Side-chain changes in a minibinder against a DUF222 domain-containing protein

The target is a DUF222 domain-containing protein from Mycobacteriaceae, and the sequence here may be just one domain of it. Its site is mostly helical, with nonpolar side chains lying among polar ones.

Target sequence: MHPIDRLEMLFGDLAELTAQRNAIDARIVEIAAEIDRDNLRGFTGARSMSALIAWKTGTTKRNADTVVAIAERLEEFPRCIEALREGRLSLDQVGVIAEGAADGSDAHYAQLAAGATVNHCVPRSNSHRDRNRNTNPRRLSGP

Starting 70-residue minibinder: MTVEEFTKYVLRSAEEFLRDPDDSDDDAIEFFFRFAISLARDEFDPEEYREVARELYRLFRELRRARRRR

Here is the predicted structure of the unmutated complex.
């Protein structure tokens, strides 16, 4: 197998794995929201939701802060959360939304994200022109 | 998608966003463009990403300036 072809196969694997990781992060965010909403943290001794999430997931404080920030605003962004569930957005991208998006802006952000990936959903080649240039070794992270 | 196509798409989306006065103020516009830049990180290689991010920042400043002149 040519080295470039191997690289593209590995990028395809990374894209699939990162989409799966994004879906897992959506469930972690949903779990964090449930723990916070139902006041379950107090049974754990954790001093904050971020500390709880970092402890139980084995991740950095920064990652946990992002999870908690999204969880606190979960119901404001149902379309963006669905994009995370489907692996089309990453935790960090939804974290940007949670940091500063206006209440009610969910559809605008979700629409921007959907259109930004349009070429990934368009038929791959509509001619054989420049086939050798079509091998940009980009990530193939969903969607 | 090319740098030019992505940049034009973001601009159109930002213009639609600005037509909704309930959801758009100066801070909201900034976060909208920050999110667009984060999407570009996934779409483009590092060299193209730097170009897109620079162009999107320029467009953000132009739109903010044009809005403040009203």
């Amino acid at each position: 197998m040519h080295p470039i072809d191997r690289l593209e196969m590995l990028f395809g694997d990374l894209a699939e794995l990162t989409a799966q990781r994004n879906a897992i992060d959506a469930r972690i965010v949903e779990i964090a929201a449930e723990i916070d909403r139902d006041n379950l943290r107090g049974f754990t001794g954790a001093r904050s939701m971020s500390a709880l999430i970092a402890w139980k997931t084995g991740t950095t404080k920064r990652n946990a802060d992002t999870v908690v920030a999204i969880a606190e605003r979960l119901e404001e962004f149902p379309r963006c959360i669905e994009a995370l569930r489907e692996g089309r957005l990453s935790l960090d991208q939804v974290g940007v939304i949670a940091e500063g998006a206006a209440d009610g802006s969910d559809a605008h952000y979700a629409q921007l994200a959907a259109g930004a990936t349009v070429n990934h959903c368009v038929p791959r080649s509509n001619s054989h022109r420049d086939r050798n240039r079509n091998t940009n070794p980009r990530r193939l992270s969903g969607p | 998608m090319t740098v030019e196509e992505f940049t034009k798409y973001v601009l159109r989306s930002a213009e639609e966003f600005l037509r909704d006065p309930d959801d758009s103020d100066d801070d909201a516009i900034e976060f909208f463009f920050r999110f667009a830049i984060s999407l570009a990180r996934d779409e483009f290689d590092p060299e193209e990403y730097r170009e897109v991010a620079r162009e999107l920042y320029r467009l953000f400043r132009e739109l903010r300036r044009a809005r403040r002149r009203r």

All structures and gains or losses in binding below are computed, and none was checked by experiment. Each mutant is made from, and compared with, the incumbent, meaning the best design so far. Mutations are always in the binder.

Mutant 1. F17A+L39I changes F17 in helix 1, which rests on target H108, and L39 in helix 2, which touches target L112, A113 and A116. Computed binding goes down. A17 still meets H108, but I39 keeps only A113, and binder Y9 loses its hydrogen bonds to the target backbone at L112 and G115. Looser packing is a plausible cause, though either mutation could be responsible.

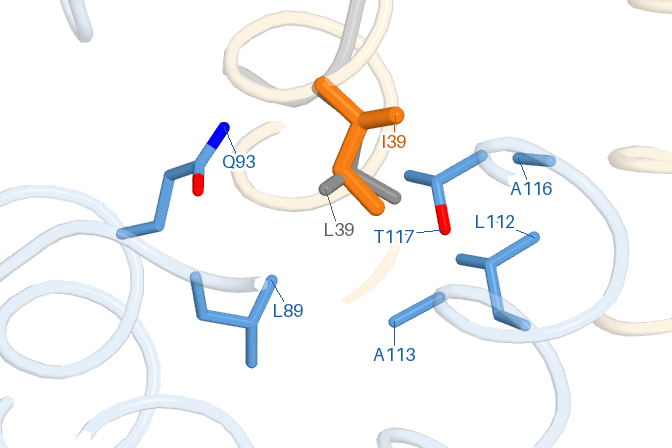
L39I near target L112, A113 and A116, with the old side chain gray, the new one orange and target residues blue. Here and below, any dashes link polar atoms that lie close in one sampled model; some don't hold up in repeat predictions, and the text doesn't count them.

Mutant 2. D42G removes a helix 2 aspartate that hydrogen-bonds to target Q93. The mutant underperforms in silico. Glycine makes no lasting contact, and the bond from binder E43 to target H120 also goes. Lost polar contacts and a floppier helix may both contribute.

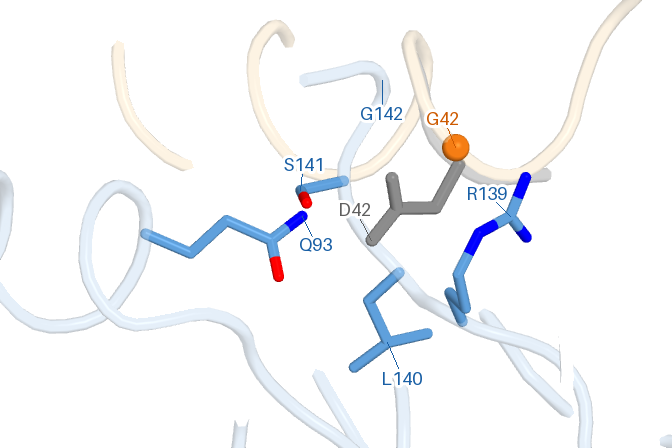
D42G beside target Q93 and R139.

Mutant 3. F35A+R41W alters helix 2, where F35 nestles among target L89, Q93, I97, Y109, L112 and A113, and R41 grazes target R139. The pair is predicted to destabilize the complex severely. No reliable binding arrangement emerges. Emptying the hydrophobic pocket is the likely cause, although the tryptophan's share is unknown.

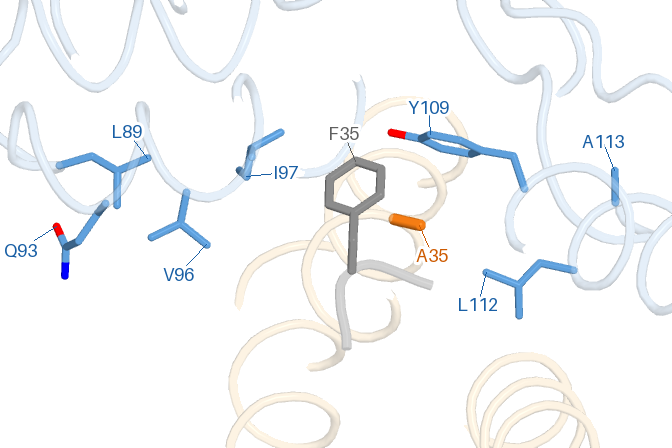
F35A among target L89, I97, Y109 and L112.

Mutant 4. R41F+D42E replaces the arginine near target R139 and lengthens the aspartate bonded to target Q93. Computed binding falls. F41 finds no steady partner while E42 keeps the Q93 bond, so the contacts leave the loss unexplained.

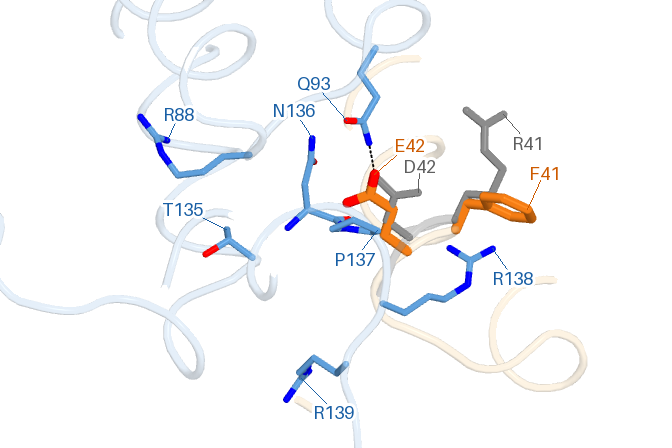
R41F+D42E with target R88, Q93 and R139.

Mutant 5. M1Q changes the binder's first residue, which brushes target G115, A116 and N119. Predicted binding is essentially unchanged, and the incumbent stays. Q1 remains peripheral. Gains elsewhere, such as a hydrogen bond from binder E16 to target Q111, may offset losses such as the salt bridge from binder R34 to target E99.

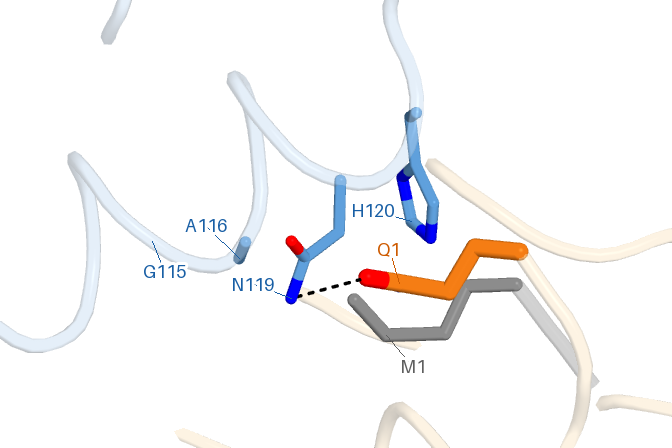
M1Q near target G115, A116 and N119.

Mutant 6. F35I swaps the ring lying against target I97, Y109 and their neighbors for a branched aliphatic group. It underperforms badly in silico. The binder can no longer be placed with confidence, suggesting that this pocket needs phenylalanine's size and shape as well as its hydrophobicity.

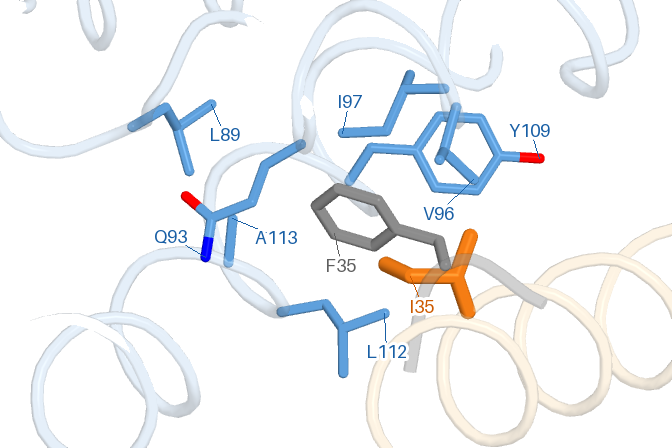
F35I among target L89, I97, Y109 and L112.

Mutant 7. A36F enlarges a helix 2 alanine that only just reaches target L112. Computed binding drops sharply. There is no dependable bound structure to inspect, but a ring here probably crowds the neighboring interface residues.

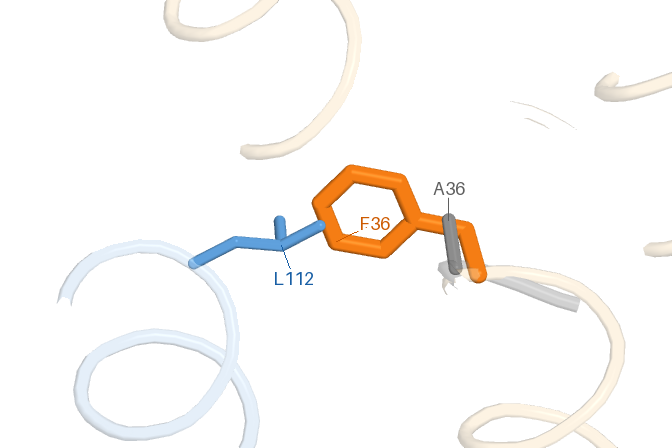
A36F by target L112, with the mutant overlaid on the earlier design's pose.

Mutant 8. L39V shortens the leucine lying on target L112, A113 and A116. The prediction is a strongly destabilized complex. Its geometry becomes uncertain. Valine has less reach and, like isoleucine, branches close to the backbone, which may suit this helical position poorly.

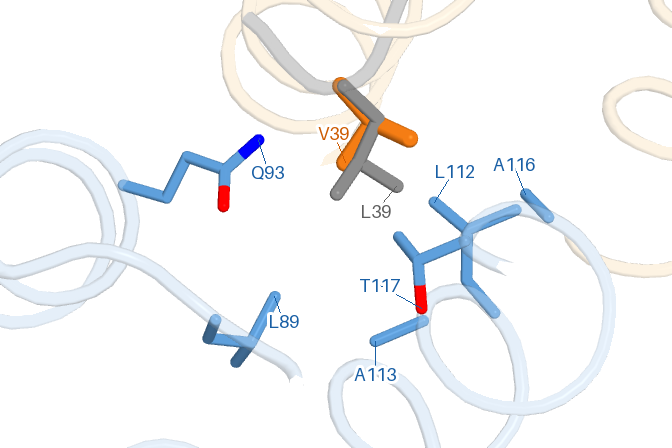
L39V facing target L112, A113 and A116.

Mutant 9. F17L exchanges the helix 1 ring on target H108 for leucine. It outperforms the starting design by a wide margin in silico and becomes the incumbent. L17 still touches H108, while binder F6 and Y9 lose their packing against target A116 and binder E43 loses its bond to target H120. Leucine may fit more comfortably, but the contacts do not explain the gain.

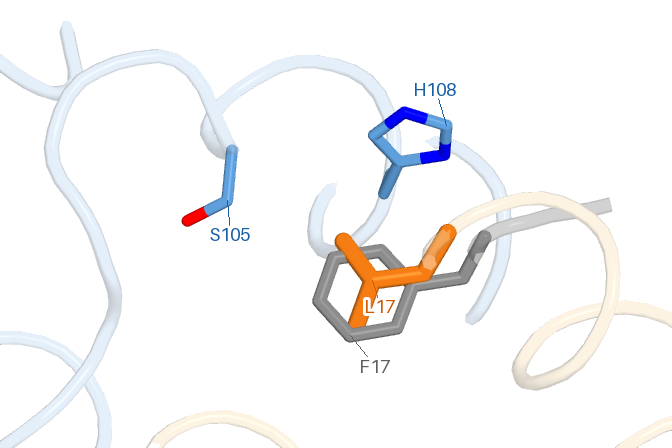
F17L beside target S105 and H108.

Mutant 10. S24W+L39F enlarges a loop serine with no steady target contact and the leucine on target L112 and A113. Computed binding goes down steeply. W24 lies along target A102 to S105, and F39 reaches target L89 and Q93 but leaves L112. The binder shifts, breaking the salt bridge from its R34 to target E99, so the added contacts seem to come at the expense of the original fit.

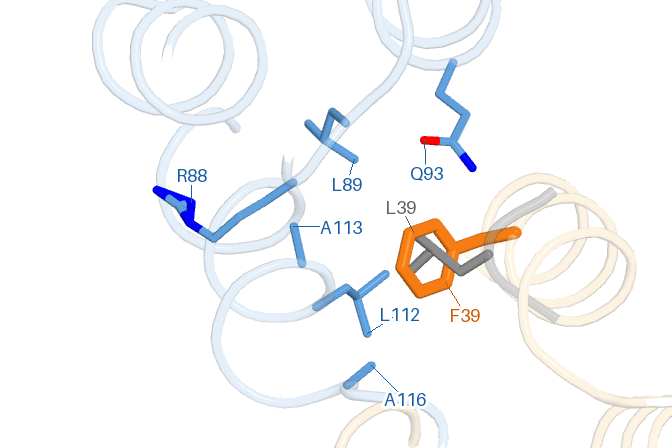
L39F among target L89, Q93, A113 and A116.

Mutant 11. A28R puts a long cation in place of a helix 2 alanine that skims target G100, A102 and Y109. This is predicted to destabilize the complex greatly. R28 rests against A102 and binder F6 regains target A116, so the contacts give no clear cause. Confining a bulky charged group may be costly.

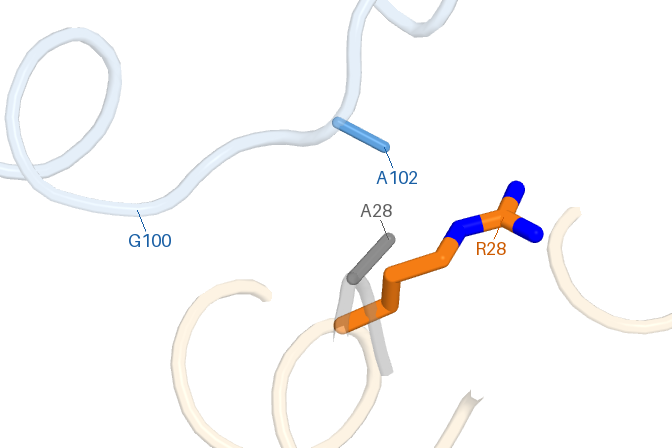
A28R next to target G100 and A102.

Mutant 12. D23G+E43M replaces a loop aspartate lacking steady target contact and a helix 2 glutamate lightly touching target A116, T117 and H120. Computed binding goes up substantially, and both mutations join F17L in the incumbent. M43 and binder F6 now pack against A116. G23 approaches target A102, G104 and S105, and binder D22 forms a backbone-to-backbone hydrogen bond with G104. Glycine may let the loop settle, and methionine probably suits alanine's methyl group better than a carboxylate does, but their contributions cannot be separated.

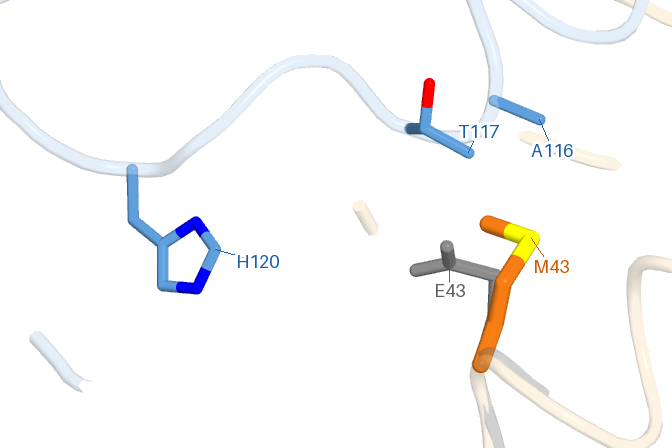
E43M near target A116, T117 and H120.

Mutant 13. F35W+S38V enlarges the pocket phenylalanine and replaces a helix 2 serine that has a backbone hydrogen bond with target Q93. The pair heavily underperforms the incumbent in silico. W35 keeps most pocket contacts but trades Q93 for target V96, which V38 only grazes. The bond at position 38 goes, as does binder D22's bond to target G104. An oversized ring, a branched valine or both could be disturbing the fit.

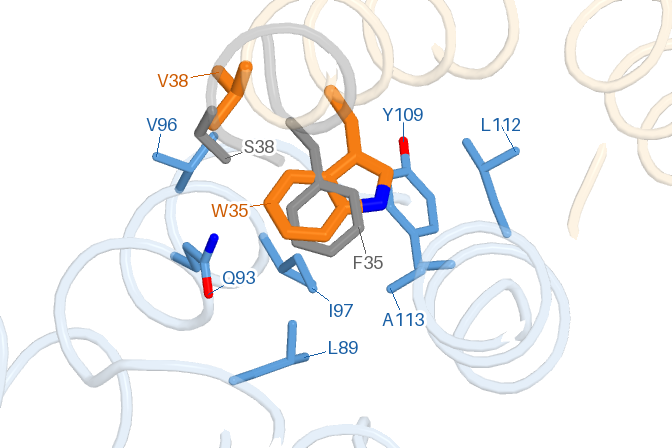
F35W+S38V with target Q93, V96, I97 and Y109.

Mutant 14. L39Q+D42N puts amides in place of the leucine on target L112 and A113 and the aspartate bonded to target Q93. A large drop in computed binding follows. The binder moves, Q39 makes only glancing contacts, and N42 has no steady partner. Glutamine is probably too polar for this patch, and asparagine may be a poorer acceptor for Q93.

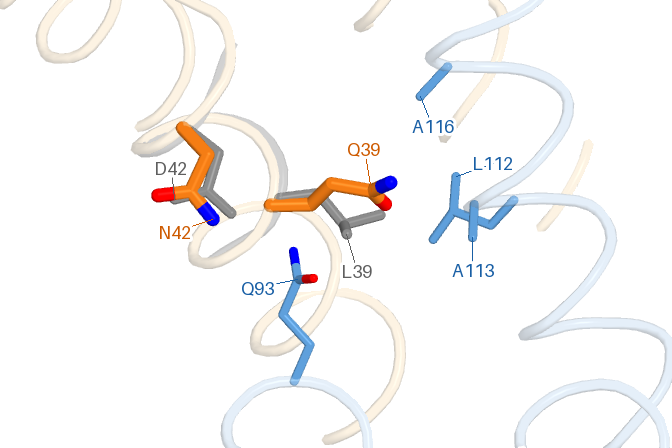
L39Q+D42N near target Q93, L112 and A113, with the old binder overlaid on the new pose.

Mutant 15. L17F+G23D restores the starting residues at the leucine on target H108 and the glycine near target G104. The complex is predicted to be much less stable. F17 still touches H108, but the binder shifts and loses the hydrogen bonds from its D20 to H108 and its D22 to G104. M43 is still present, so it apparently cannot sustain the gains alone.

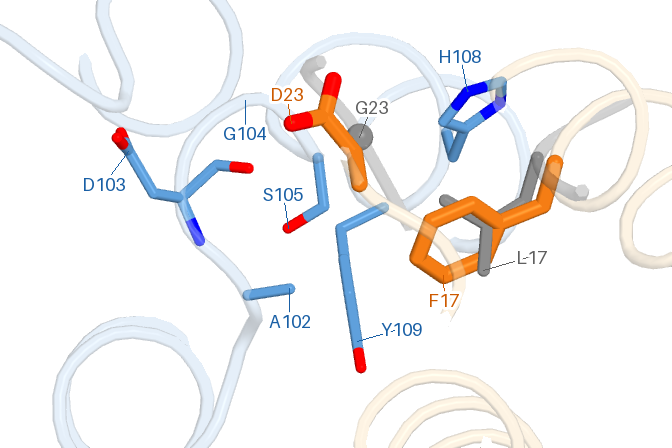
L17F+G23D near target G104, S105 and H108, with the old binder overlaid on the new pose.

Mutant 16. L39F, this time alone, replaces the leucine against target L112 and A113. It underperforms markedly in silico. F39 meets target Q93, A113 and A116 but leaves L112, and the displaced binder loses the bonds from its Y9 to L112 and its D22 to target G104. The ring alone seems enough to unseat the binder, and may have done so in mutant 10.

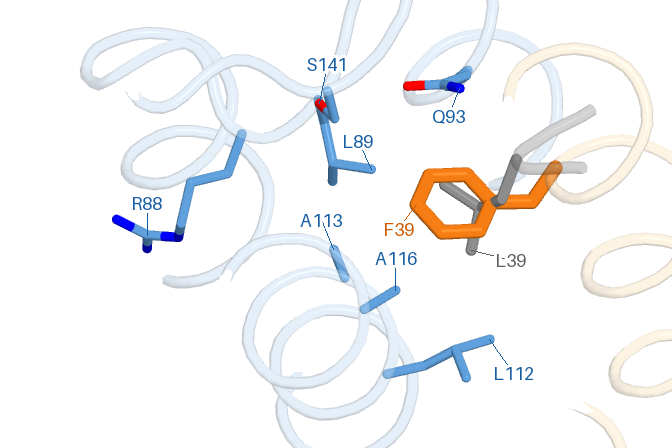
L39F with target Q93, L112, A113 and A116.

Mutant 17. S38L puts a larger, nonpolar residue at the serine that has a backbone bond with target Q93. Computed binding falls a long way. L38 packs against target V96 and binder F31 gains contacts, but the binder shifts, separating its F6 from target A116 and breaking the same Y9 and D22 bonds. As with valine here, extra bulk may be the trouble.

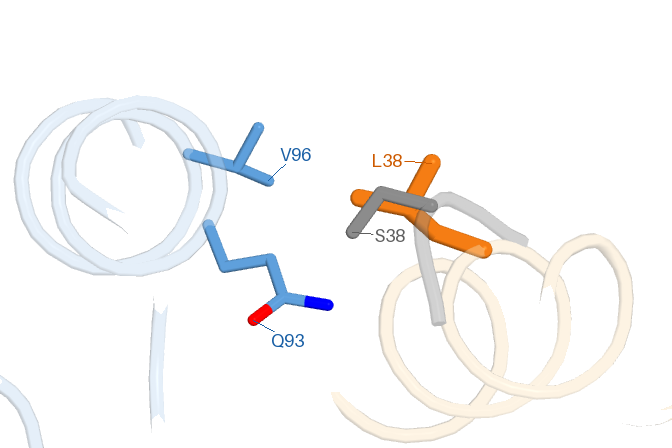
S38L beside target Q93 and V96.

Mutant 18. L17R introduces a charge at the leucine resting on target H108. It is predicted to destabilize the complex considerably. R17 keeps that contact, but binder D22 loses its bond to target G104. A long, charged side chain may disturb the nearby loop.

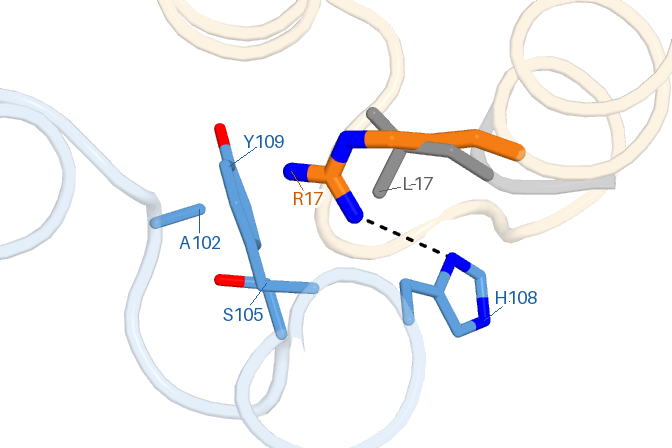
L17R near target S105, H108 and Y109.

The best design overall is mutant 12, which carries F17L+D23G+E43M and far outperforms the start in silico, with a confidently modelled interface.

Final sequence: MTVEEFTKYVLRSAEELLRDPDGSDDDAIEFFFRFAISLARDMFDPEEYREVARELYRLFRELRRARRRR

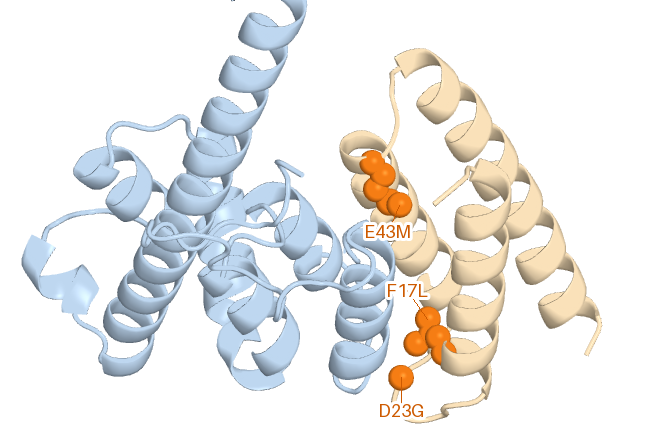
The final complex, with the target pale blue, the binder pale orange and side chains that differ from the start as orange spheres.

The predictions favor a closely fitted hydrophobic core on binder helix 2: phenylalanine at 35 in the pocket around target I97, Y109 and L112, and leucine at 39 against target L112 and A113. Every mutant altering either position fares worse. Binder F31 and F32 extend this packing, Y9 bonds to the target backbone and R34 pairs with target E99, although none of these is tested by mutation.

Around that core, the predictions favor leucine at 17 against target H108, aspartate at 42 for target Q93 and, as a pair, glycine at 23 in the loop near target G104 with methionine at 43 on target A116. They argue for keeping binder positions 28, 36 and 38 small, and against arginine at 17 or any bulk that wins local contacts by shifting the whole binder.